# Study guide: a minibinder for a CopG-family ribbon-helix-helix protein

One acidic side chain, an aspartate, stands out in a target site made mostly of greasy residues and a few arginines. The target is a ribbon-helix-helix protein of the CopG family from Atopobiaceae, and the binder is a 63-residue minibinder. Every structure and every effect on binding described here is computed, not measured.

Target: MSRDAMPRRLNVRISDGELEALDRASAEMGCSRSQVVRLLIHCLAGGGTRMGAGTVAFDYETSHGIVRNLRSIGTLYNQSVASLNTIAKAARESPGEVTAEDALEVLRVVDAEMTYVADSLGCLREDVARLSDRPAVFLWS

Starting design: SSEFFRNLREVIEVFLLIAIKTSEGEARKKYKELYEKFLAIVEADDDEALLRLVREVIEAADQ

The two are predicted to dock like this:
């Protein structure tokens, strides 16, 4: 039988120096002592020996989503740049060999990329808003 | 401006000039209208308007 969401208490003896460090973290993060402790426990549970790594996953799912979206934007940008440069070079150097169909195809690729970038930026804005609703977590090395 | 927008201008222009030469009637009138808009956008150095023009050109070509 499980208890309520947070039914357990943790009692530990800590030094004066440890308490001062906890209070400093609490003030810097804008959250309670208990919230700092629970965050540290979640970091341990999520990564084995991640203590002192200098990376903090205040919201691993949201942070991973941001990185994924940025990588996708970069990949699509590089693909459209290559196609655009190829047709533009042909237009300068061999104008009789450029067809309307080839030029239009490149314009379609650019339009599709701009649409994807706009959608991805919308998703990123939503992810940033979600981060602002959660306790701040300091990055330390 | 950046190399991307310079190349984009060149591709839009080559398409519109070919489309004007190879179309007739309403389609040609629309491509001429888009070409005048293109020239105004280039003179204003307005890269955001240039991106919006890309969609207008595609829509005209789909008709």
């Amino acid at each position: 039988m499980s208890r309520d969401a947070m039914p357990r208490r943790l009692n530990v003896r800590i030094s004066d120096g440890e308490l001062e460090a906890l209070d400093r973290a609490s003030a810097e993060m804008g959250c309670s002592r208990s919230q700092v402790v629970r965050l540290l426990i979640h970091c341990l549970a999520g990564g084995g020996t991640r203590m002192g790594a200098g990376t903090v996953a205040f919201d691993y799912e949201t942070s991973h989503g941001i990185v994924r979206n940025l990588r996708s934007i970069g990949t699509l940008y590089n693909q459209s740049v290559a196609s655009l440069n190829t047709i533009a070079k042909a237009a300068r150097e061999s104008p009789g060999e450029v067809t309307a169909e080839d030029a239009l195809e490149v314009l379609r690729v650019v339009d599709a990329e701009m649409t994807y970038v706009a959608d991805s930026l919308g998703c990123l804005r939503e992810d940033v808003a979600r981060l602002s609703d959660r306790p701040a977590v300091f990055l330390w090395s | 401006s950046s190399e991307f927008f310079r190349n984009l201008r060149e591709v839009i222009e080559v398409f519109l000039l070919i489309a004007i030469k190879t179309s007739e009637g309403e389609a040609r009138k629309k491509y001429k209208e888009l070409y005048e808009k293109f020239l105004a956008i280039v003179e204003a150095d307005d890269d955001e308007a240039l991106l919006r023009l890309v969609r207008e050109v595609i829509e005209a070509a789909d008709q």

The aspartate is the target's Asp111. In the starting model, the binder's Arg55, on helix 3, forms a salt bridge with it. Helix 1 of the binder lays Phe4, Val11 and Phe15 along target residues such as Leu84, Ala103 and Leu107. Each variant below is compared with the template, meaning the best design so far.

## Variant 1: positions 17, 49 and 57

Problem: The variant has lysine in place of Leu17, glycine in place of Ala49 and isoleucine in place of Val57. What changes?

Solution: Almost nothing; it scores level with the template, which stays as it is. Positions 17 and 49 have no steady target contact before or after. Ile57 grazes the target's Leu104 as well as Leu107, while the binder's Ile58 loses Leu107. Probably these positions sit too far from the target's surface to matter much.

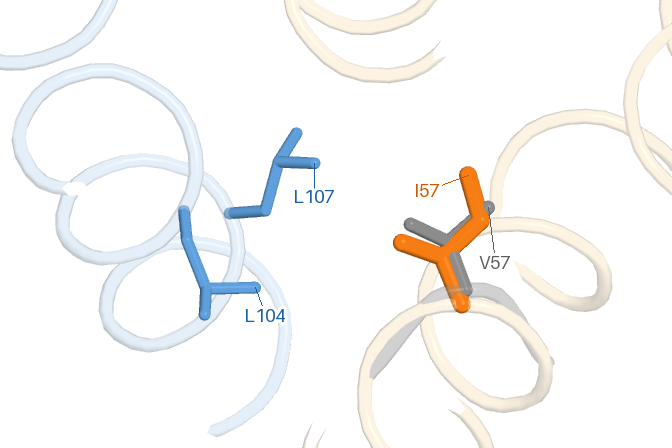
Close-up of isoleucine in place of Val57, with the old side chain gray, the new one orange and the target's Leu104 and Leu107 blue. Throughout, dashed lines are the polar contacts of just the one model drawn; some don't hold up in repeat predictions, and the text doesn't count them.

## Variant 2: positions 7 and 14

Problem: On helix 1, glutamine replaces Asn7 and proline replaces Val14. Does the complex tolerate this?

Solution: The pair is predicted to destabilize the complex strongly, so the template stands. Asn7 had touched the target's Leu84 and Ala88 and hydrogen-bonded to Asn85 and Arg92; Val14 had rested on Val98. The model offers no reliable placement for the new side chains. Proline, which tends to break helices, is a likely contributor, but the two mutations are not separated.

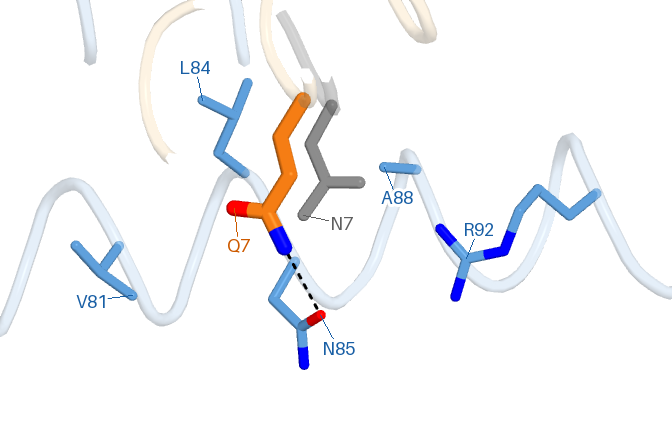
Close-up of glutamine in place of Asn7, with the target's Val81, Leu84, Asn85, Ala88 and Arg92.

## Variant 3: positions 11 and 62

Problem: Tyrosine takes the place of Val11, and glutamine the place of Asp62. What follows?

Solution: This variant falls far behind in the prediction, and the template is kept. Val11 had nestled among the target's Leu84, Ile87, Ala88, Ala103 and Leu107, and Asp62 had paired with Arg108. Neither new side chain is placed with confidence. Tyrosine may be too large for a spot that valine fills, and uncharged glutamine cannot form the salt bridge.

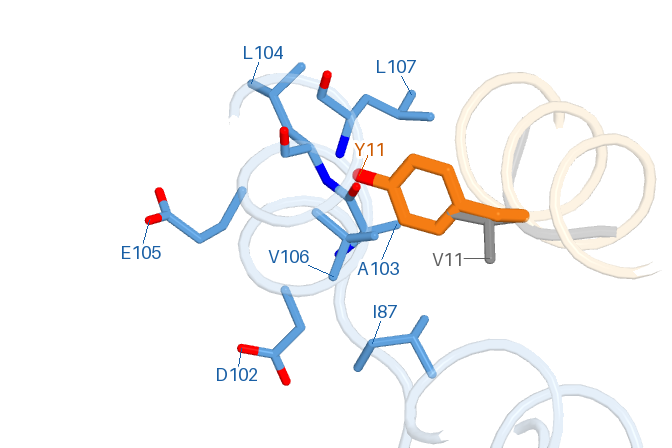
Close-up of tyrosine in place of Val11, laid onto the earlier design's pose, with target residues including Ile87, Ala103, Leu104 and Leu107.

## Variant 4: positions 7 and 14 again

Problem: Now serine replaces Asn7 and leucine replaces Val14. Is this milder pair accepted?

Solution: It scores below the template, which is retained. Ser7 keeps the target's Leu84 and Asn85 but loses Ala88 and Arg92. Leu14 keeps Val98 and adds Ala91. Elsewhere, the binder's Glu3 gains a hydrogen bond to Asn85, while Glu10 no longer rests against Arg92 and Phe15 loses Ala103. With gains and losses mixed, the contacts do not show which mutation is to blame.

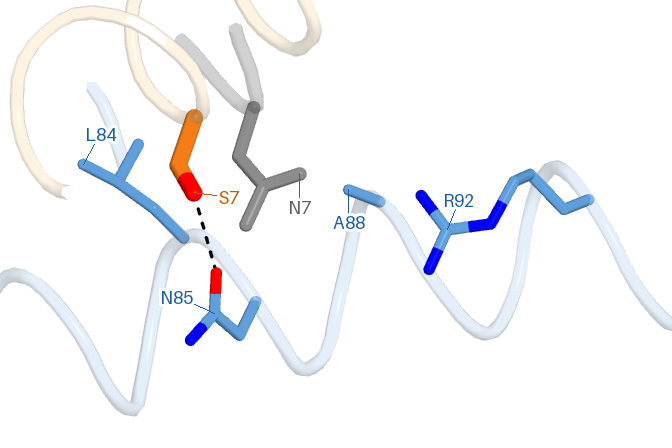
Close-up of serine in place of Asn7, with the target's Leu84, Asn85, Ala88 and Arg92.

## Variant 5: positions 7 and 18

Problem: Tryptophan goes in at two helix 1 positions, in place of Asn7 and of Ile18. Is there room?

Solution: The double mutation is computed to be highly unfavorable, and the template does not change. Asn7 loses its known contacts with Leu84, Asn85, Ala88 and Arg92, and Ile18 its contact with the target's Ala100; no dependable new pose replaces them. Sheer size is the likely problem, though either tryptophan could be responsible.

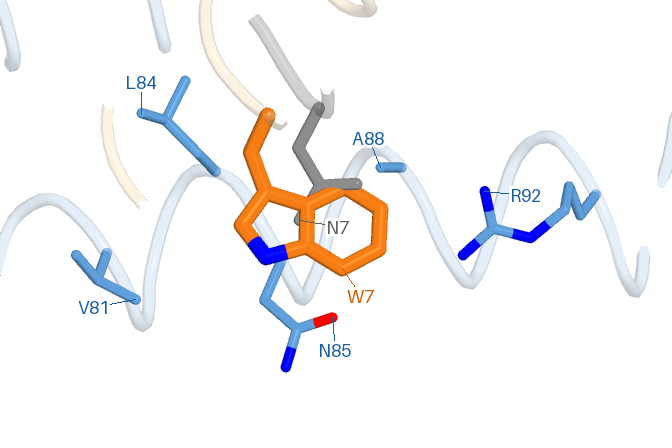
Close-up of tryptophan in place of Asn7, with the target's Val81, Leu84, Asn85, Ala88 and Arg92.

## Variant 6: positions 3, 51 and 55

Problem: Glycine replaces Glu3, isoleucine replaces Leu51 and leucine replaces Arg55. How does the variant compare?

Solution: It comes out behind in the prediction, so nothing is carried forward. Glu3 had only brushed Asn85 and Leu51 had met Met114, but Arg55 had a salt bridge with the target's Asp111 and a hydrogen bond to Thr115. The new contacts cannot be read reliably. Leucine has no charge to offer Asp111, which plausibly accounts for part of the loss.

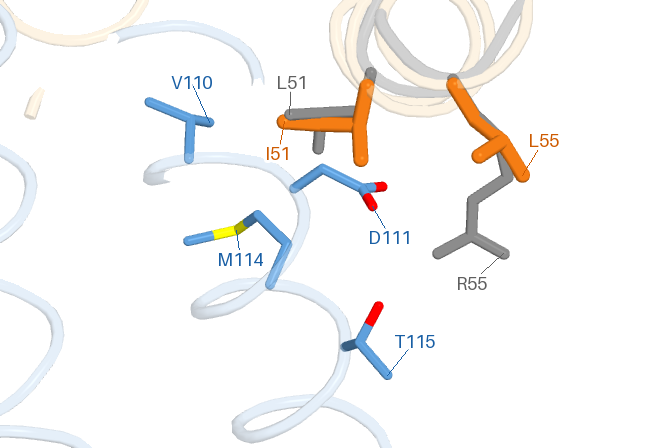
Close-up of leucine in place of Arg55 and isoleucine in place of Leu51, with the target's Val110, Asp111, Met114 and Thr115.

## Variant 7: positions 55 and 62

Problem: On helix 3, asparagine replaces Arg55 and tyrosine replaces Asp62. Can polar and aromatic contacts stand in for charge?

Solution: Not here: the variant is predicted to destabilize the complex, and the template remains. Asn55 still hydrogen-bonds to the target's Asp111 but loses Thr115. Tyr62 lies against Leu104 and Arg108. Two salt bridges are gone, and the replacements probably do not make up for them.

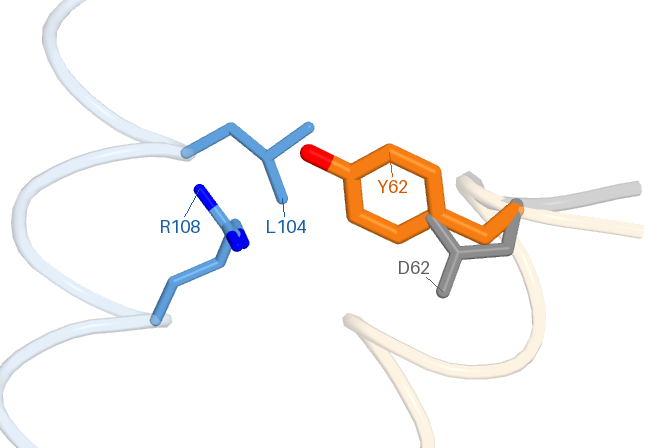
Close-up of tyrosine in place of Asp62, with the target's Leu104 and Arg108.

## Variant 8: positions 7, 15 and 55

Problem: Lysine replaces Asn7, leucine replaces Phe15 and serine replaces Arg55. What is the combined effect?

Solution: There is a large predicted loss, and the template holds. Phe15 had covered the target's Ala100, Ala103 and Leu104, while Asn7 and Arg55 had made their usual polar contacts. No trustworthy pose emerges for the new trio. Lys7 would bring positive charge toward Arg92, a plausible source of repulsion, but three changes at once hide the main cause.

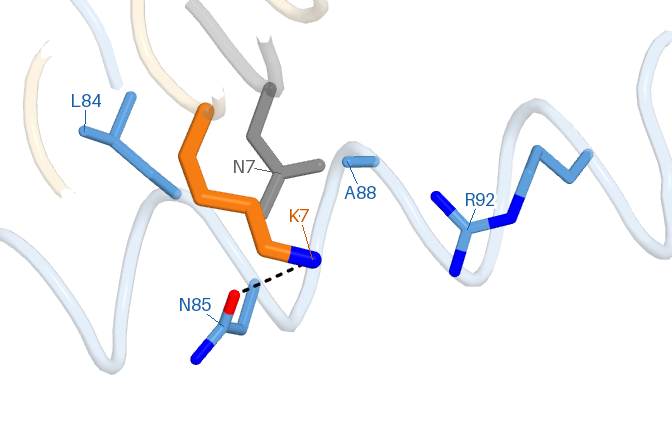
Close-up of lysine in place of Asn7, with the target's Leu84, Asn85, Ala88 and Arg92.

## Variant 9: positions 12, 55 and 58

Problem: Methionine replaces Ile12, histidine replaces Arg55 and aspartate replaces Ile58. What does the prediction say?

Solution: The variant scores far below the template, which is kept. Ile12 had met the target's Leu107, and Ile58 had touched Leu107, Arg108 and Asp111. The new arrangement is not resolved with confidence. An acidic residue at 58 would sit near Asp111, so like charges may repel; the other two mutations could also contribute.

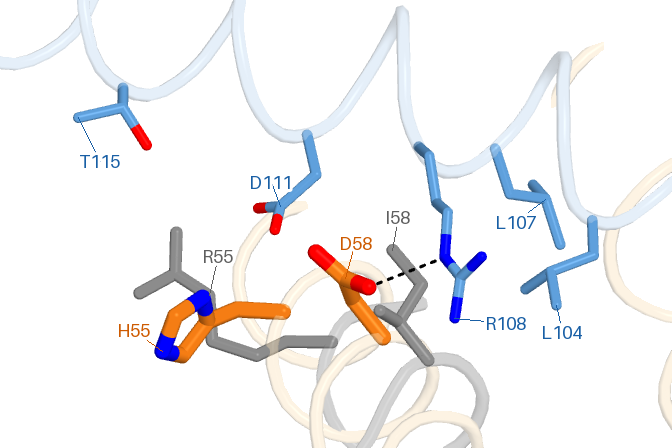
Close-up of aspartate in place of Ile58 and histidine in place of Arg55, with the target's Leu104, Leu107, Arg108, Asp111 and Thr115.

## Variant 10: positions 10 and 57

Problem: Tryptophan replaces Glu10 and glutamine replaces Val57. Can an aromatic ring do the acid's job?

Solution: The variant is computed to be strongly unfavorable, leaving the template as it was. Glu10 had formed a salt bridge with the target's Arg92, whereas Val57 had only grazed Leu107. The new side chains have no dependable pose. Losing the negative charge opposite Arg92 is the likelier cause, though the pair was not split.

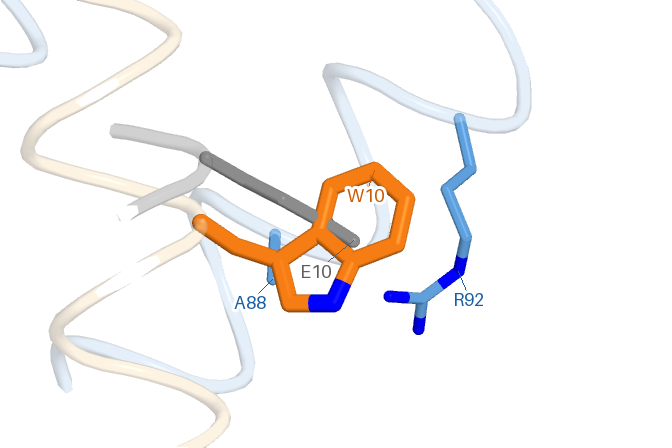
Close-up of tryptophan in place of Glu10, with the target's Ala88 and Arg92.

## Variant 11: positions 7, 18 and 22

Problem: Alanine replaces Asn7, leucine replaces Ile18 and glutamate replaces Thr22, all on helix 1. Does the trio help or hurt?

Solution: It is predicted to stabilize the complex by a large margin, and all three mutations enter the template. Ala7 keeps only the target's Leu84, giving up the hydrogen bonds. Leu18 adds Thr99 to Ala100, and Glu22 just reaches Ala100. Glu3 gains Val81 and Asn85, and Phe4 gains Val110, while Glu10, Val14 and Leu51 each lose a packing contact. Small Ala7 may let the helix sit better, but the credit belongs to the trio.

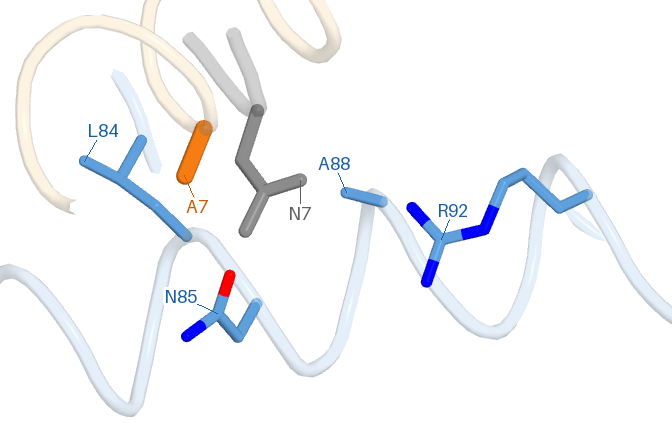
Close-up of alanine in place of Asn7, with the target's Leu84, Asn85, Ala88 and Arg92.

## Variant 12: positions 11, 12 and 61

Problem: In the new template, serine replaces Val11, leucine replaces Ile12 and isoleucine replaces Ala61. What happens?

Solution: The variant falls far behind, and the template is unchanged. Val11 had packed against the target's Leu84, Ile87, Ala103 and Leu107, Ile12 against Leu107, and Ala61 against Leu104. None of the replacements is confidently placed. Polar serine probably suits Val11's greasy surroundings poorly, but the other mutations may share the blame.

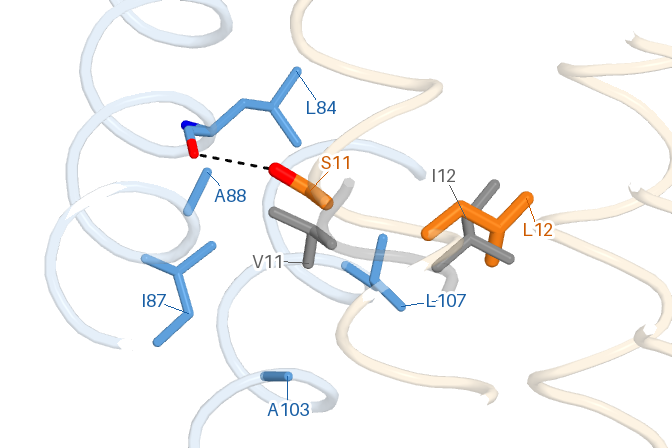
Close-up of serine in place of Val11 and leucine in place of Ile12, with the target's Leu84, Ile87, Ala88, Ala103 and Leu107.

## Variant 13: positions 12 and 14

Problem: Valine replaces Ile12 and isoleucine replaces Val14. Does this exchange matter?

Solution: It comes out ahead in the prediction, and both mutations join the template. Val12 keeps the target's Leu107, and Ile14 adds Ala88 to Ala91. Leu18 gains Val98, and Glu22 now packs on Ala100 and hydrogen-bonds to its backbone. Arg6 no longer crowds the like-charged Arg92, though Val11 loses Ala103. The longer side chain at 14 plausibly fills space better, but the pair shares the credit.

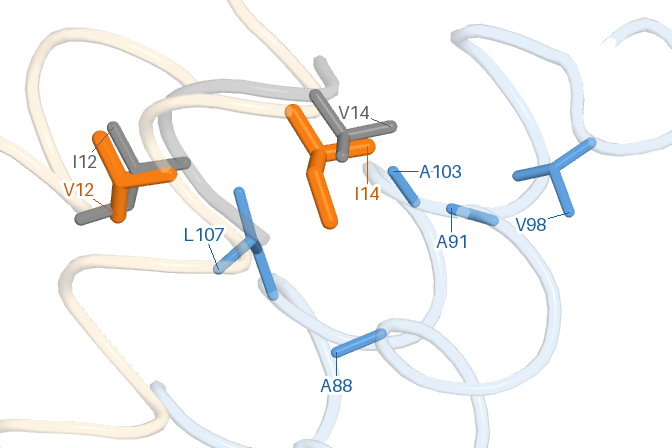
Close-up of isoleucine in place of Val14 and valine in place of Ile12, with the target's Ala88, Ala91, Val98, Ala103 and Leu107.

## Variant 14: positions 6, 15 and 55

Problem: Threonine replaces Arg6, methionine replaces Phe15 and lysine replaces Arg55. Is the balance upset?

Solution: Hardly; the variant scores about even with the template, which is kept. Thr6 loses Arg6's hydrogen bond to the target's Asn85. Met15 drops Ala100 but keeps Ala103, Leu104 and Leu107. Lys55 holds the salt bridge with Asp111 without the bond to Thr115, and Glu22 gains Thr99. Keeping the positive charge at 55 and a greasy side chain at 15 probably limits the damage.

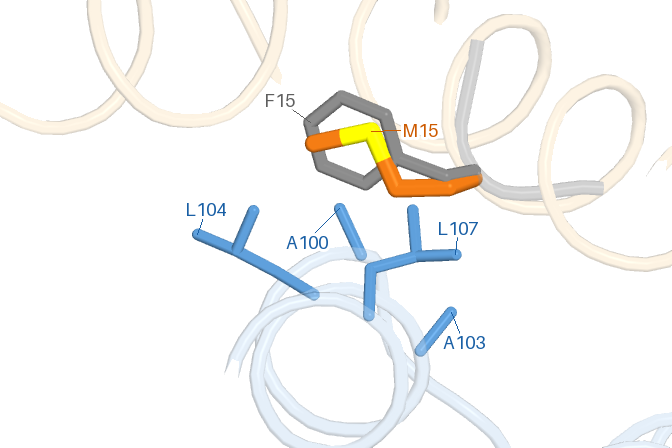
Close-up of methionine in place of Phe15, with the target's Ala100, Ala103, Leu104 and Leu107.

## Variant 15: positions 4, 18 and 55

Problem: Glycine replaces Phe4, isoleucine replaces Leu18 and valine replaces Arg55. What is the cost?

Solution: The predicted loss is large, and the template stays. Phe4 had covered the target's Tyr77, Ser80, Val81, Leu84, Val110 and Met114; Gly4 leaves just a backbone hydrogen bond to Tyr77. Ile18 keeps only Ala100, Val55 merely skims Asp111, and Glu22 loses Ala100. Removing the big aromatic side chain likely hurts most, though this is not isolated.

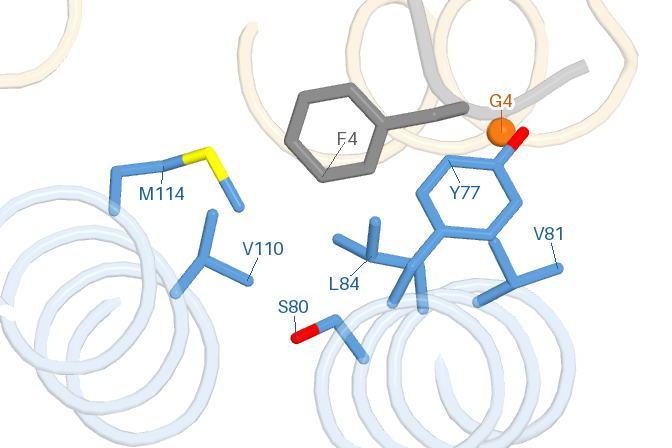
Close-up of glycine in place of Phe4, with the target's Tyr77, Ser80, Val81, Leu84, Val110 and Met114.

## Variant 16: positions 32 and 47

Problem: Glutamine replaces Lys32 on helix 2, and threonine replaces Asp47 on helix 3. Does the interface notice?

Solution: The variant is predicted to be on a par with the template, so neither mutation is adopted. Neither position has a steady target contact before or after, which probably explains the flat result.

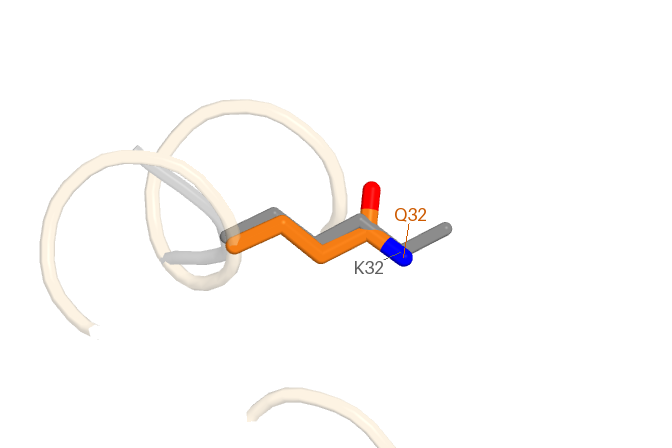
Close-up of glutamine in place of Lys32, with no target residue close enough to be drawn.

## Variant 17: positions 8, 19 and 55

Problem: Glutamine replaces Leu8, tyrosine replaces Ala19 and asparagine replaces Arg55. Does the new aromatic contact pay off?

Solution: Not overall: the variant scores below the template, which is retained. Tyr19 settles on the target's Ala100, but Glu22 loses its packing there. Gln8 only skims Leu84 and Val110, and Asn55 only skims Asp111. Swapping a greasy side chain and a charged one for neutral polar ones probably outweighs the tyrosine's contact.

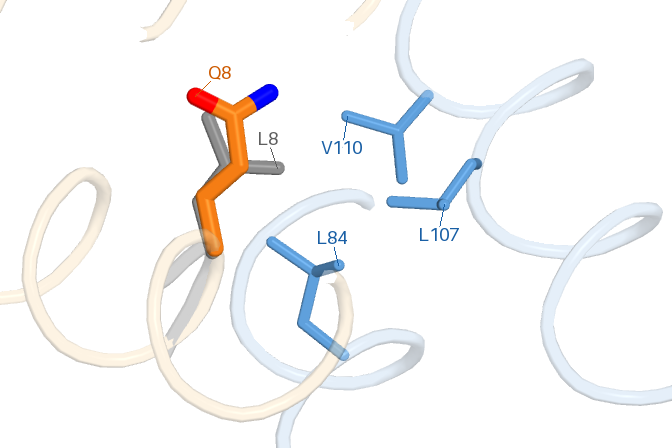
Close-up of glutamine in place of Leu8, with the target's Leu84, Leu107 and Val110.

## The overall best

The best design is the template after variant 13. It carries alanine at 7, valine at 12, isoleucine at 14, leucine at 18 and glutamate at 22, and is predicted to bind far better than the starting design.

Final design: SSEFFRALREVVEIFLLLAIKESEGEARKKYKELYEKFLAIVEADDDEALLRLVREVIEAADQ

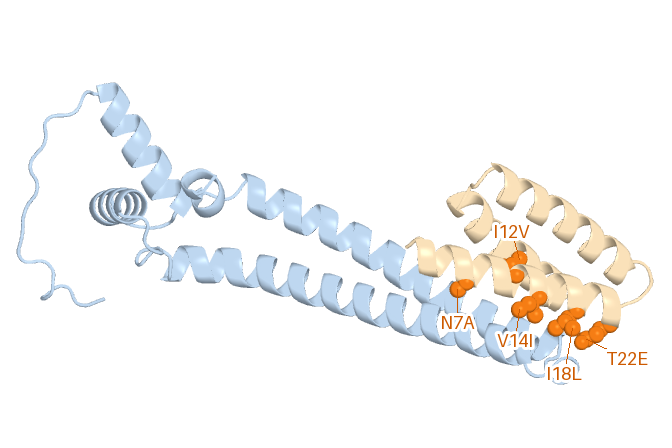
The whole final complex, with the target pale blue, the binder pale orange and the side chains that differ from the start shown as orange spheres.

## What this target wants from a binder

The predictions favor a greasy face on helix 1. Phe4 covers the patch from Tyr77 to Met114, and Leu8, Val11, Val12, Ile14, Phe15 and Leu18 continue along the target's helices. Position 11 favors valine over tyrosine or serine, and position 15 appears to accept methionine. At position 7, small alanine belongs to the best design, while variants with glutamine, lysine or tryptophan there fare far worse; serine also trails, so small size alone is no guarantee.

Charge matters around this core. The models favor an acid at 10 facing Arg92, an acid at 62 facing Arg108, and a positive side chain at 55 facing Asp111: every variant with an uncharged residue or histidine at 55 loses ground, while the one with lysine holds level. Glu22 adds a hydrogen bond to the backbone of Ala100.

What to avoid, on this evidence, is proline within helix 1, bulky aromatics at 7, 11 or 18, and an acid at 58 near Asp111. Most of these mutations were tried in company, so each lesson is a likely rule rather than a proven one.